Student: How does a binder grip a surface where greasy side chains sit beside exposed backbone and a positive charge? That is the problem on the N-terminal Rossmann domain of ketol-acid reductoisomerase from Corynebacterium glutamicum.

Target: IELLYDADADLSLIQGRKVAIVGYGSQGHAHSQNLRDSGVEVVIGLREGSKSAEKAKEAGFEVKTTAEAAAWADVIMLLAPDTSQAEIFTNDIEPNLNAGDALLFGHGLNIHFDLIKPADDIIVGMVAPKGPGHLVRRQFVDGKGVPCLIAVDQDPTGTAQALTLSYAAAIGGARAGVIPT

Starting 67-residue minibinder: SIDWYELERLADEIEYMVLELVEYHGGDNEEAWDRLEEKIREYLRGHDSDVAEAALAFFRLMRRVFQ

The predicted pose of the binder on its target:
Amino acid sequence: IELLYDADADLSLIQGRKVAIVGYGSQGHAHSQNLRDSGVEVVIGLREGSKSAEKAKEAGFEVKTTAEAAAWADVIMLLAPDTSQAEIFTNDIEPNLNAGDALLFGHGLNIHFDLIKPADDIIVGMVAPKGPGHLVRRQFVDGKGVPCLIAVDQDPTGTAQALTLSYAAAIGGARAGVIPT
Amino acid sequence: SIDWYELERLADEIEYMVLELVEYHGGDNEEAWDRLEEKIREYLRGHDSDVAEAALAFFRLMRRVFQ
Repeated sequence: IELLYDADADLSLIQGRKVAIVGYGSQGHAHSQNLRDSGVEVVIGLREGSKSAEKAKEAGFEVKTTAEAAAWADVIMLLAPDTSQAEIFTNDIEPNLNAGDALLFGHGLNIHFDLIKPADDIIVGMVAPKGPGHLVRRQFVDGKGVPCLIAVDQDPTGTAQALTLSYAAAIGGARAGVIPT
Repeated sequence: SIDWYELERLADEIEYMVLELVEYHGGDNEEAWDRLEEKIREYLRGHDSDVAEAALAFFRLMRRVFQ
């Protein structure tokens, strides 16, 4: 197996994208703050009335509804609870996707069991740092990282692995090691 | 290529074991790390060699996080 590190990643790929983080829990707070610190434009997508909205705003993020965030972004990382993701995708994300957009997940459950099936012109992949969110954030701040798995499920552009690796690098995973699949 | 879902599930199990080890033994207990590595190697003998190699590589990356 060949491990990937910062030297293998092109950070400019994710830096050139508009990224929506859907969900601002443990993983969402870590992803969003690490991405922003890496120079990525980030918006938080949440349901109306979400209690997480105040925490995201206090951290300095723009907060949109999930539908608005999906319409704005060309990369969407869906970090809401796994049991809610299919509903959120169908109601809020799917109507707002454009060809060449990327839908990324922190876990593979909904992709693996076909609970979420985007159109074939959408990049679909996984970027999974393997540690709790506070560790992902703390390691990043310390100049270190948490190892990540990356996977590509759909790749209509031929660029999905490079993009997922760029994202993993932006959250610090390529400092520690990225396992491609 | 590697069965990524099987690898992800193994990585989640390994993450749990690593975090438990660090909580109870500390991150600098080399004997505890060596013992966990041996248990992981034994468990992985029942898996496809490509998946097992990737899962073991992942464990070693996690070990470095805490050293």

Tutor: It has to cover nonpolar surface while giving partners to polar groups that lose their water. All structures and outcomes here are computed, with nothing measured. Each variant swaps binder residues in the baseline, the best design so far.

Student: I need something at least as good as the baseline. Does Leu7Tyr with Ala11Ser and Asp12Phe qualify?

Tutor: No, it is predicted to fall far short. In the baseline's first helix, Leu7 and Ala11 rest on target Leu149, and Asp12 forms a salt bridge with target Lys130. Removing that charge may hurt, but the variant has no reliable placement to examine.

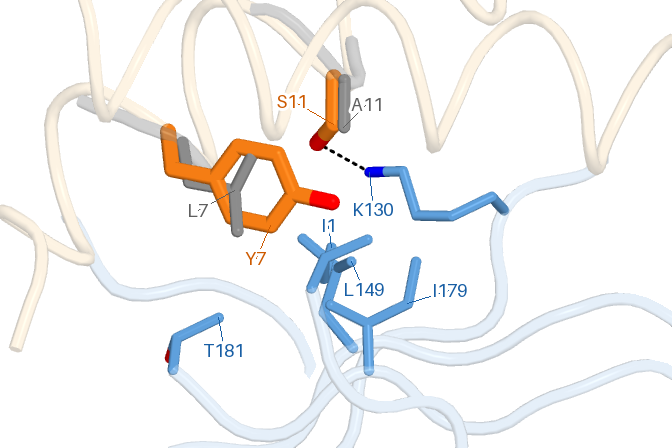
Leu7Tyr and Ala11Ser near target Lys130 and Leu149, with old side chains gray, new ones orange and target residues blue. Each close-up shows one of several predicted models, with close polar atoms joined by dashes; the text follows the consensus of the predictions, so the two can differ.

Student: Rank Glu8Asp with Ala11Gly against the baseline.

Tutor: The variant is predicted to bind more strongly and becomes the baseline. Asp8 keeps glutamate's hydrogen bonds to target His107 and the Gly108 backbone, plus its Lys130 salt bridge, and adds a backbone hydrogen bond to Lys130. Gly11 only grazes that lysine. Smaller residues may let the first helix settle closer, though neither swap earns individual credit.

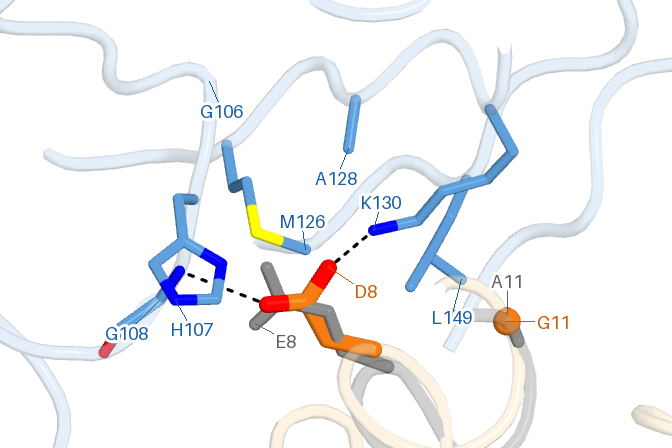
Glu8Asp and Ala11Gly near target His107, Gly108, Lys130 and Leu149.

Student: How do Asp3Pro and Leu61Gln affect the bound state?

Tutor: The model destabilises it. Binder position 3, in a loop, has no lasting contact either way. On the third helix, Leu61 lies against target Leu3, Pro147 and Gly177. Glutamine loses Gly177 and bonds to the backbone of target Ala176, perhaps poor compensation for putting an amide on a greasy patch.

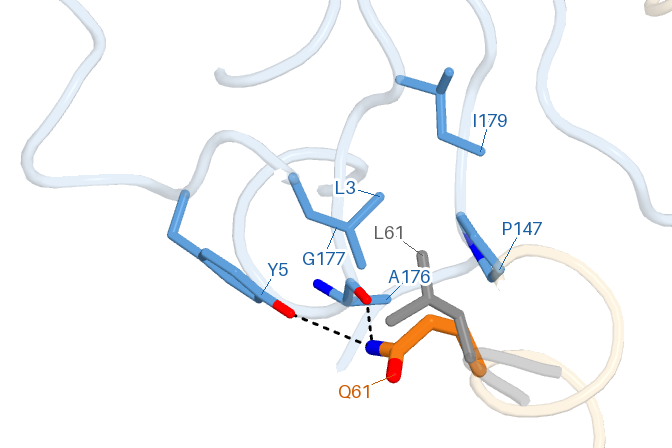
Leu61Gln near target Leu3, Pro147 and Ala176.

Student: Estimate whether Trp4Phe, Phe58Val and Arg64Lys together improve, impair or maintain binding.

Tutor: They are expected to improve it, and all three are carried forward. On the first helix, Phe4 keeps target Ala151 and Thr181 but gives up tryptophan's contacts with Gly108, Ile111, His112 and Met126. On the third, Val58 keeps target Lys130 and Ile179 but loses Pro147, while position 64 goes from brushing the target to no stable contact. Binder Ile2 gains target Thr181, and Leu61 regains target Ile179. Less bulk may help the helices seat, but the contacts alone don't explain the gain.

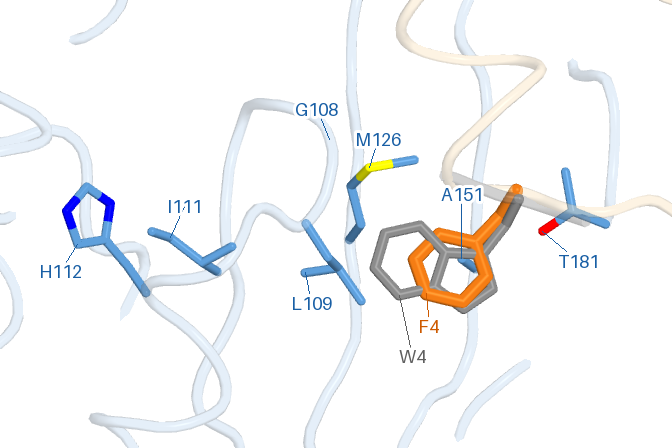
Trp4Phe near target His112, Met126, Ala151 and Thr181.

Student: Does Gly46Pro with Leu61Gln and Met62Trp at least match the baseline?

Tutor: No, its predicted binding is far weaker. Position 46, in the second helix, stays off the target. Gln61 trades target Gly177 and Ile179 for a hydrogen bond to target Tyr5. Its neighbour Met62 touches only target Lys130, whereas tryptophan bonds to that residue's backbone and spreads over Gly131, Leu135, Val146 and Pro147. More contact need not mean a better fit.

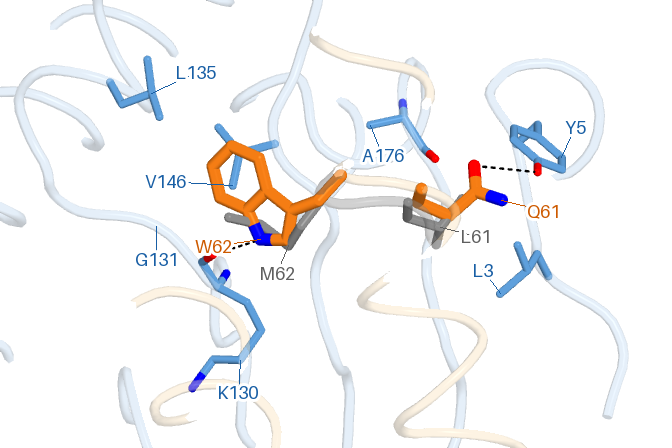
Leu61Gln and Met62Trp near target Tyr5, Lys130 and Leu135.

Student: Which binds more strongly, the baseline or Asn29Asp with Gly46Pro and Met62Trp?

Tutor: The baseline, by a wide predicted margin. Binder positions 29 and 46 make no lasting contact. Trp62 again reaches target Leu135, Val146 and Pro147, while binder Val65 loses target Gln139. The large ring may displace the third helix, though proline could also strain the fold.

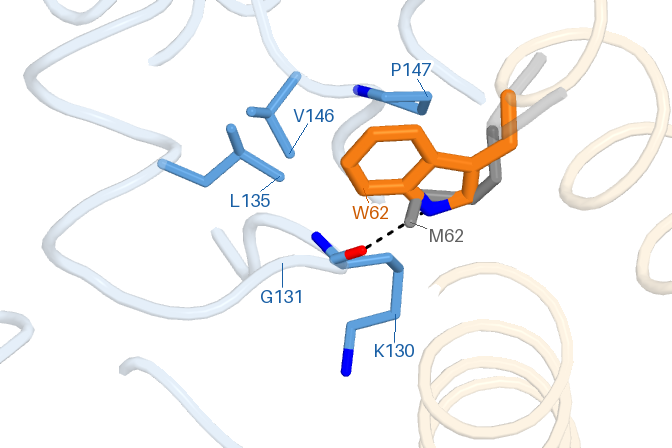
Met62Trp near target Lys130, Leu135, Val146 and Pro147.

Student: What happens to the complex with Ile2Gly, Tyr5Trp and Asp8Leu?

Tutor: It is greatly destabilised in the model. Gly2 loses target Thr181, and Trp5 shifts from target Gly108 toward His112 and Phe113. Leu8 touches target Gly108 and Met126 but cannot replace aspartate's hydrogen bond or salt bridge. Covering polar groups without partnering them is a plausible cost.

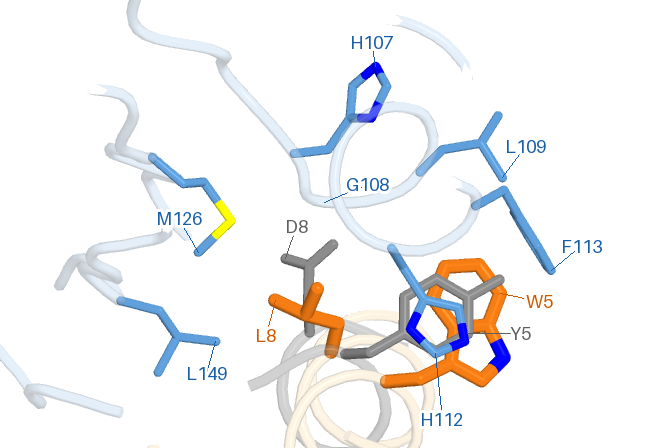
Asp8Leu and Tyr5Trp near target Gly108, His112 and Met126.

Student: What is your estimate for Ile2Leu, Glu15Asp and Glu53Lys?

Tutor: Predicted binding suffers badly. Leu2 still meets target Thr181, and Asp15, on the first helix, keeps glutamate's bond to the target Gly131 backbone. On the third helix, Lys53 loses glutamate's hydrogen bond to the backbone of target Ile1. That charge reversal is the likeliest suspect, since lysine cannot accept such a bond.

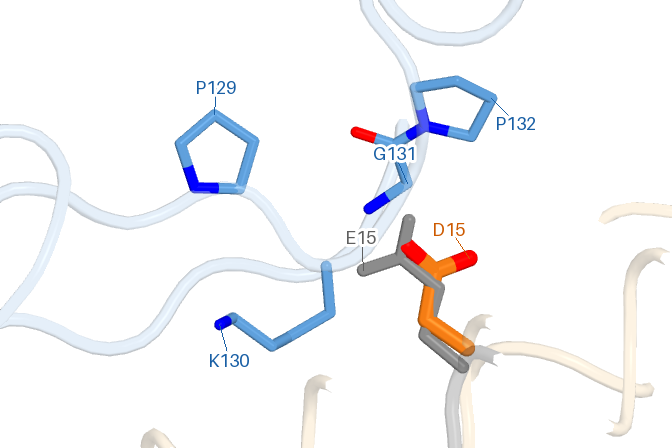
Glu15Asp near target Lys130, Gly131 and Pro132.

Student: Does Tyr5Asp with Leu7Lys and Phe66Trp clear the baseline's bar?

Tutor: No, the prediction falls short. Asp5 replaces tyrosine's packing on target Gly108 and Leu109 with backbone hydrogen bonds to Leu109 and Asn110. Lys7 leaves target Leu149 for Thr181, and Trp66, on the third helix, leans more firmly on target Leu135. The lost nonpolar packing may outweigh these additions.

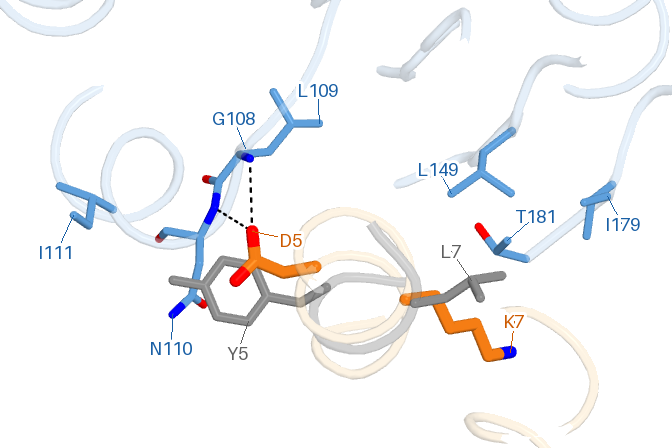
Tyr5Asp and Leu7Lys near target Leu109, Asn110, Leu149 and Thr181.

Student: Rank Leu61Gln with just Met62Trp against the baseline.

Tutor: The baseline is predicted to bind far more strongly. Gln61 again gives up target Gly177 and Ile179, and Trp62 spreads beyond target Lys130. The pair therefore incurs a large penalty even without proline at binder position 46.

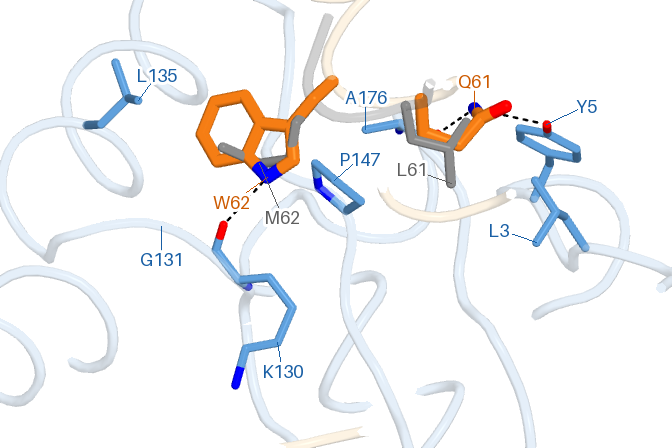
Leu61Gln and Met62Trp near target Leu3, Tyr5, Lys130 and Pro147.

Student: How does the bound state respond to Val51Leu with Met62Trp?

Tutor: It is predicted to be much less stable. Position 51, on the third helix, stays clear of the target. Trp62 makes its extra contacts, and binder Val65 again loses target Gln139. With the binder's Leu61 and Gly46 both intact, suspicion of tryptophan grows.

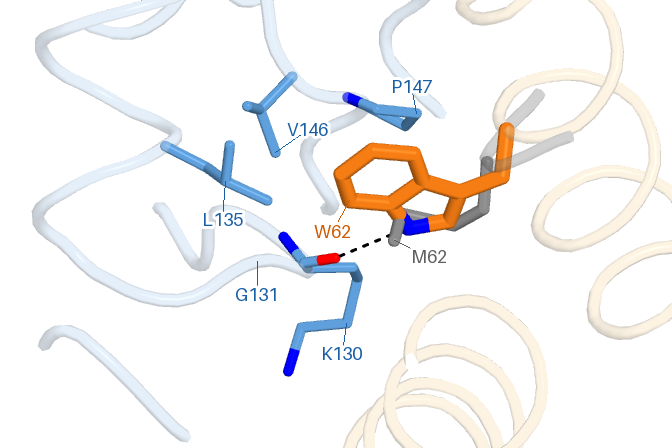
Met62Trp near target Lys130, Gly131 and Leu135.

Student: Do Leu7Trp, Leu19Tyr and Glu53Lys help, hurt or change nothing?

Tutor: They are expected to hurt severely. The original residues touch target Leu149, Pro132 and Ile1, respectively. Bulky rings on the first helix or the reversed charge could be responsible, but the variant's position is too uncertain to say.

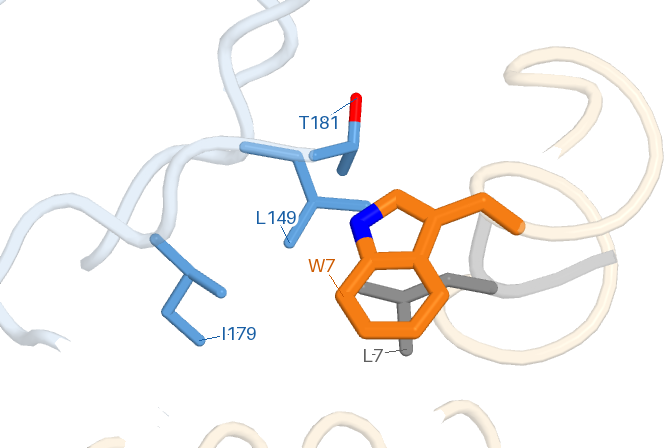
Leu7Trp near target Leu149, Ile179 and Thr181.

Student: Is Asp8Asn with Gly11Asp and Glu15Trp at least as good as the baseline?

Tutor: No, it is modelled as far worse. Asn8 hydrogen-bonds to target Lys130 but loses the salt bridge and the Gly108 bond. Asp11 presses on that lysine without pairing charges, and Trp15 trades the target Gly131 hydrogen bond for packing out to Leu135. This loop seems to need well-placed acceptors more than extra bulk.

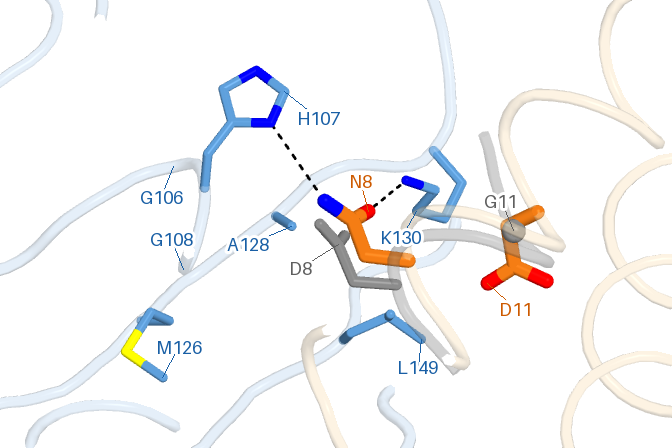
Asp8Asn and Gly11Asp near target Gly108, Lys130 and Leu149.

Student: Which ranks higher, His47Tyr with Met62Trp or the baseline?

Tutor: The baseline has much stronger predicted binding. Binder position 47, in a loop, holds no contact either way. Trp62 reaches target Val146 and Pro147, while binder Ala54 and Val65 lose target Ile1 and Gln139, consistent with a shifted third helix.

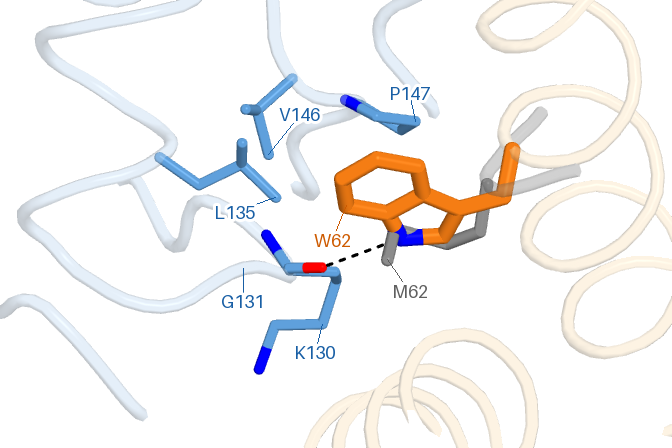
Met62Trp near target Lys130, Val146 and Pro147.

Student: How would you describe the complex with Met62Trp and Phe66Leu?

Tutor: Strongly destabilised, by prediction. Leu66 loses phenylalanine's faint touch on target Leu135, while Trp62 covers that residue. Tryptophan never appears alone, but large losses with such varied companions suggest it fits poorly here.

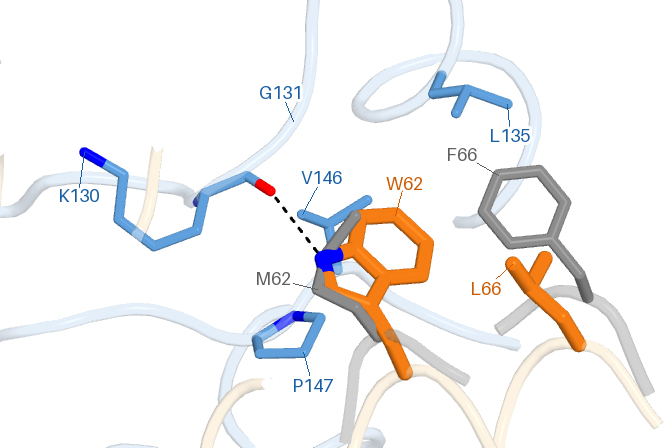
Met62Trp and Phe66Leu near target Lys130, Leu135 and Pro147.

Student: And your estimate for Glu15Asp with Val58Leu?

Tutor: Binding is expected to stay about the same, so the baseline stands. Leu58 keeps valine's contacts with target Lys130 and Ile179. Asp15 here loses the target Gly131 hydrogen bond and merely skims the loop, so that bond seems dispensable in this pairing.

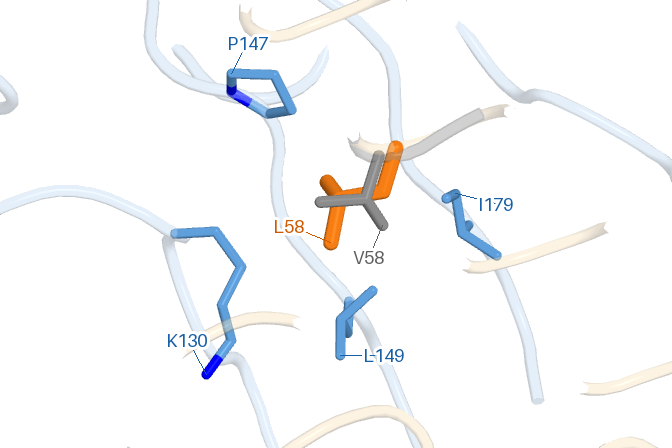
Val58Leu near target Lys130, Pro147 and Ile179.

Student: Which design comes out best overall?

Tutor: The one carrying Trp4Phe, Glu8Asp, Ala11Gly, Phe58Val and Arg64Lys. It is predicted to bind far better than the start, with a confidently modelled interface.

Final sequence: SIDFYELDRLGDEIEYMVLELVEYHGGDNEEAWDRLEEKIREYLRGHDSDVAEAALAVFRLMRKVFQ

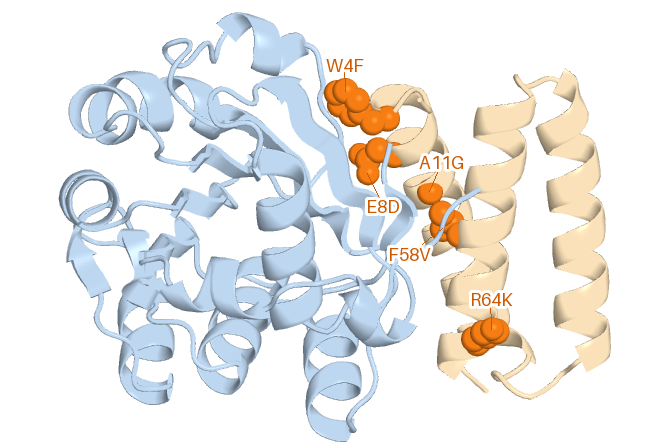
The final complex, with the target pale blue, the binder pale orange and side chains that differ from the start as orange spheres.

Student: So what does this target want from a binder?

Tutor: The predictions favor acids around target Lys130, at binder positions 8, 12 and 15, with Asp8 also bonding to the target Gly108 backbone and tiny Gly11 nearby. They also favor Glu53 against the backbone of target Ile1.

For packing, they favor the binder's Phe4 on target Ala151 and Thr181, Tyr5 on Leu109, Leu7 on Leu149, valine or leucine at 58 on Ile179, and Leu61 on Leu3 and Pro147, with flexible Met62 alongside.

Since the swaps come in groups, the warnings are inferences: avoid tryptophan at binder position 62, large rings or lysine at 7, glutamine at 61, lysine at 53, and removing the charge at 8 or 12.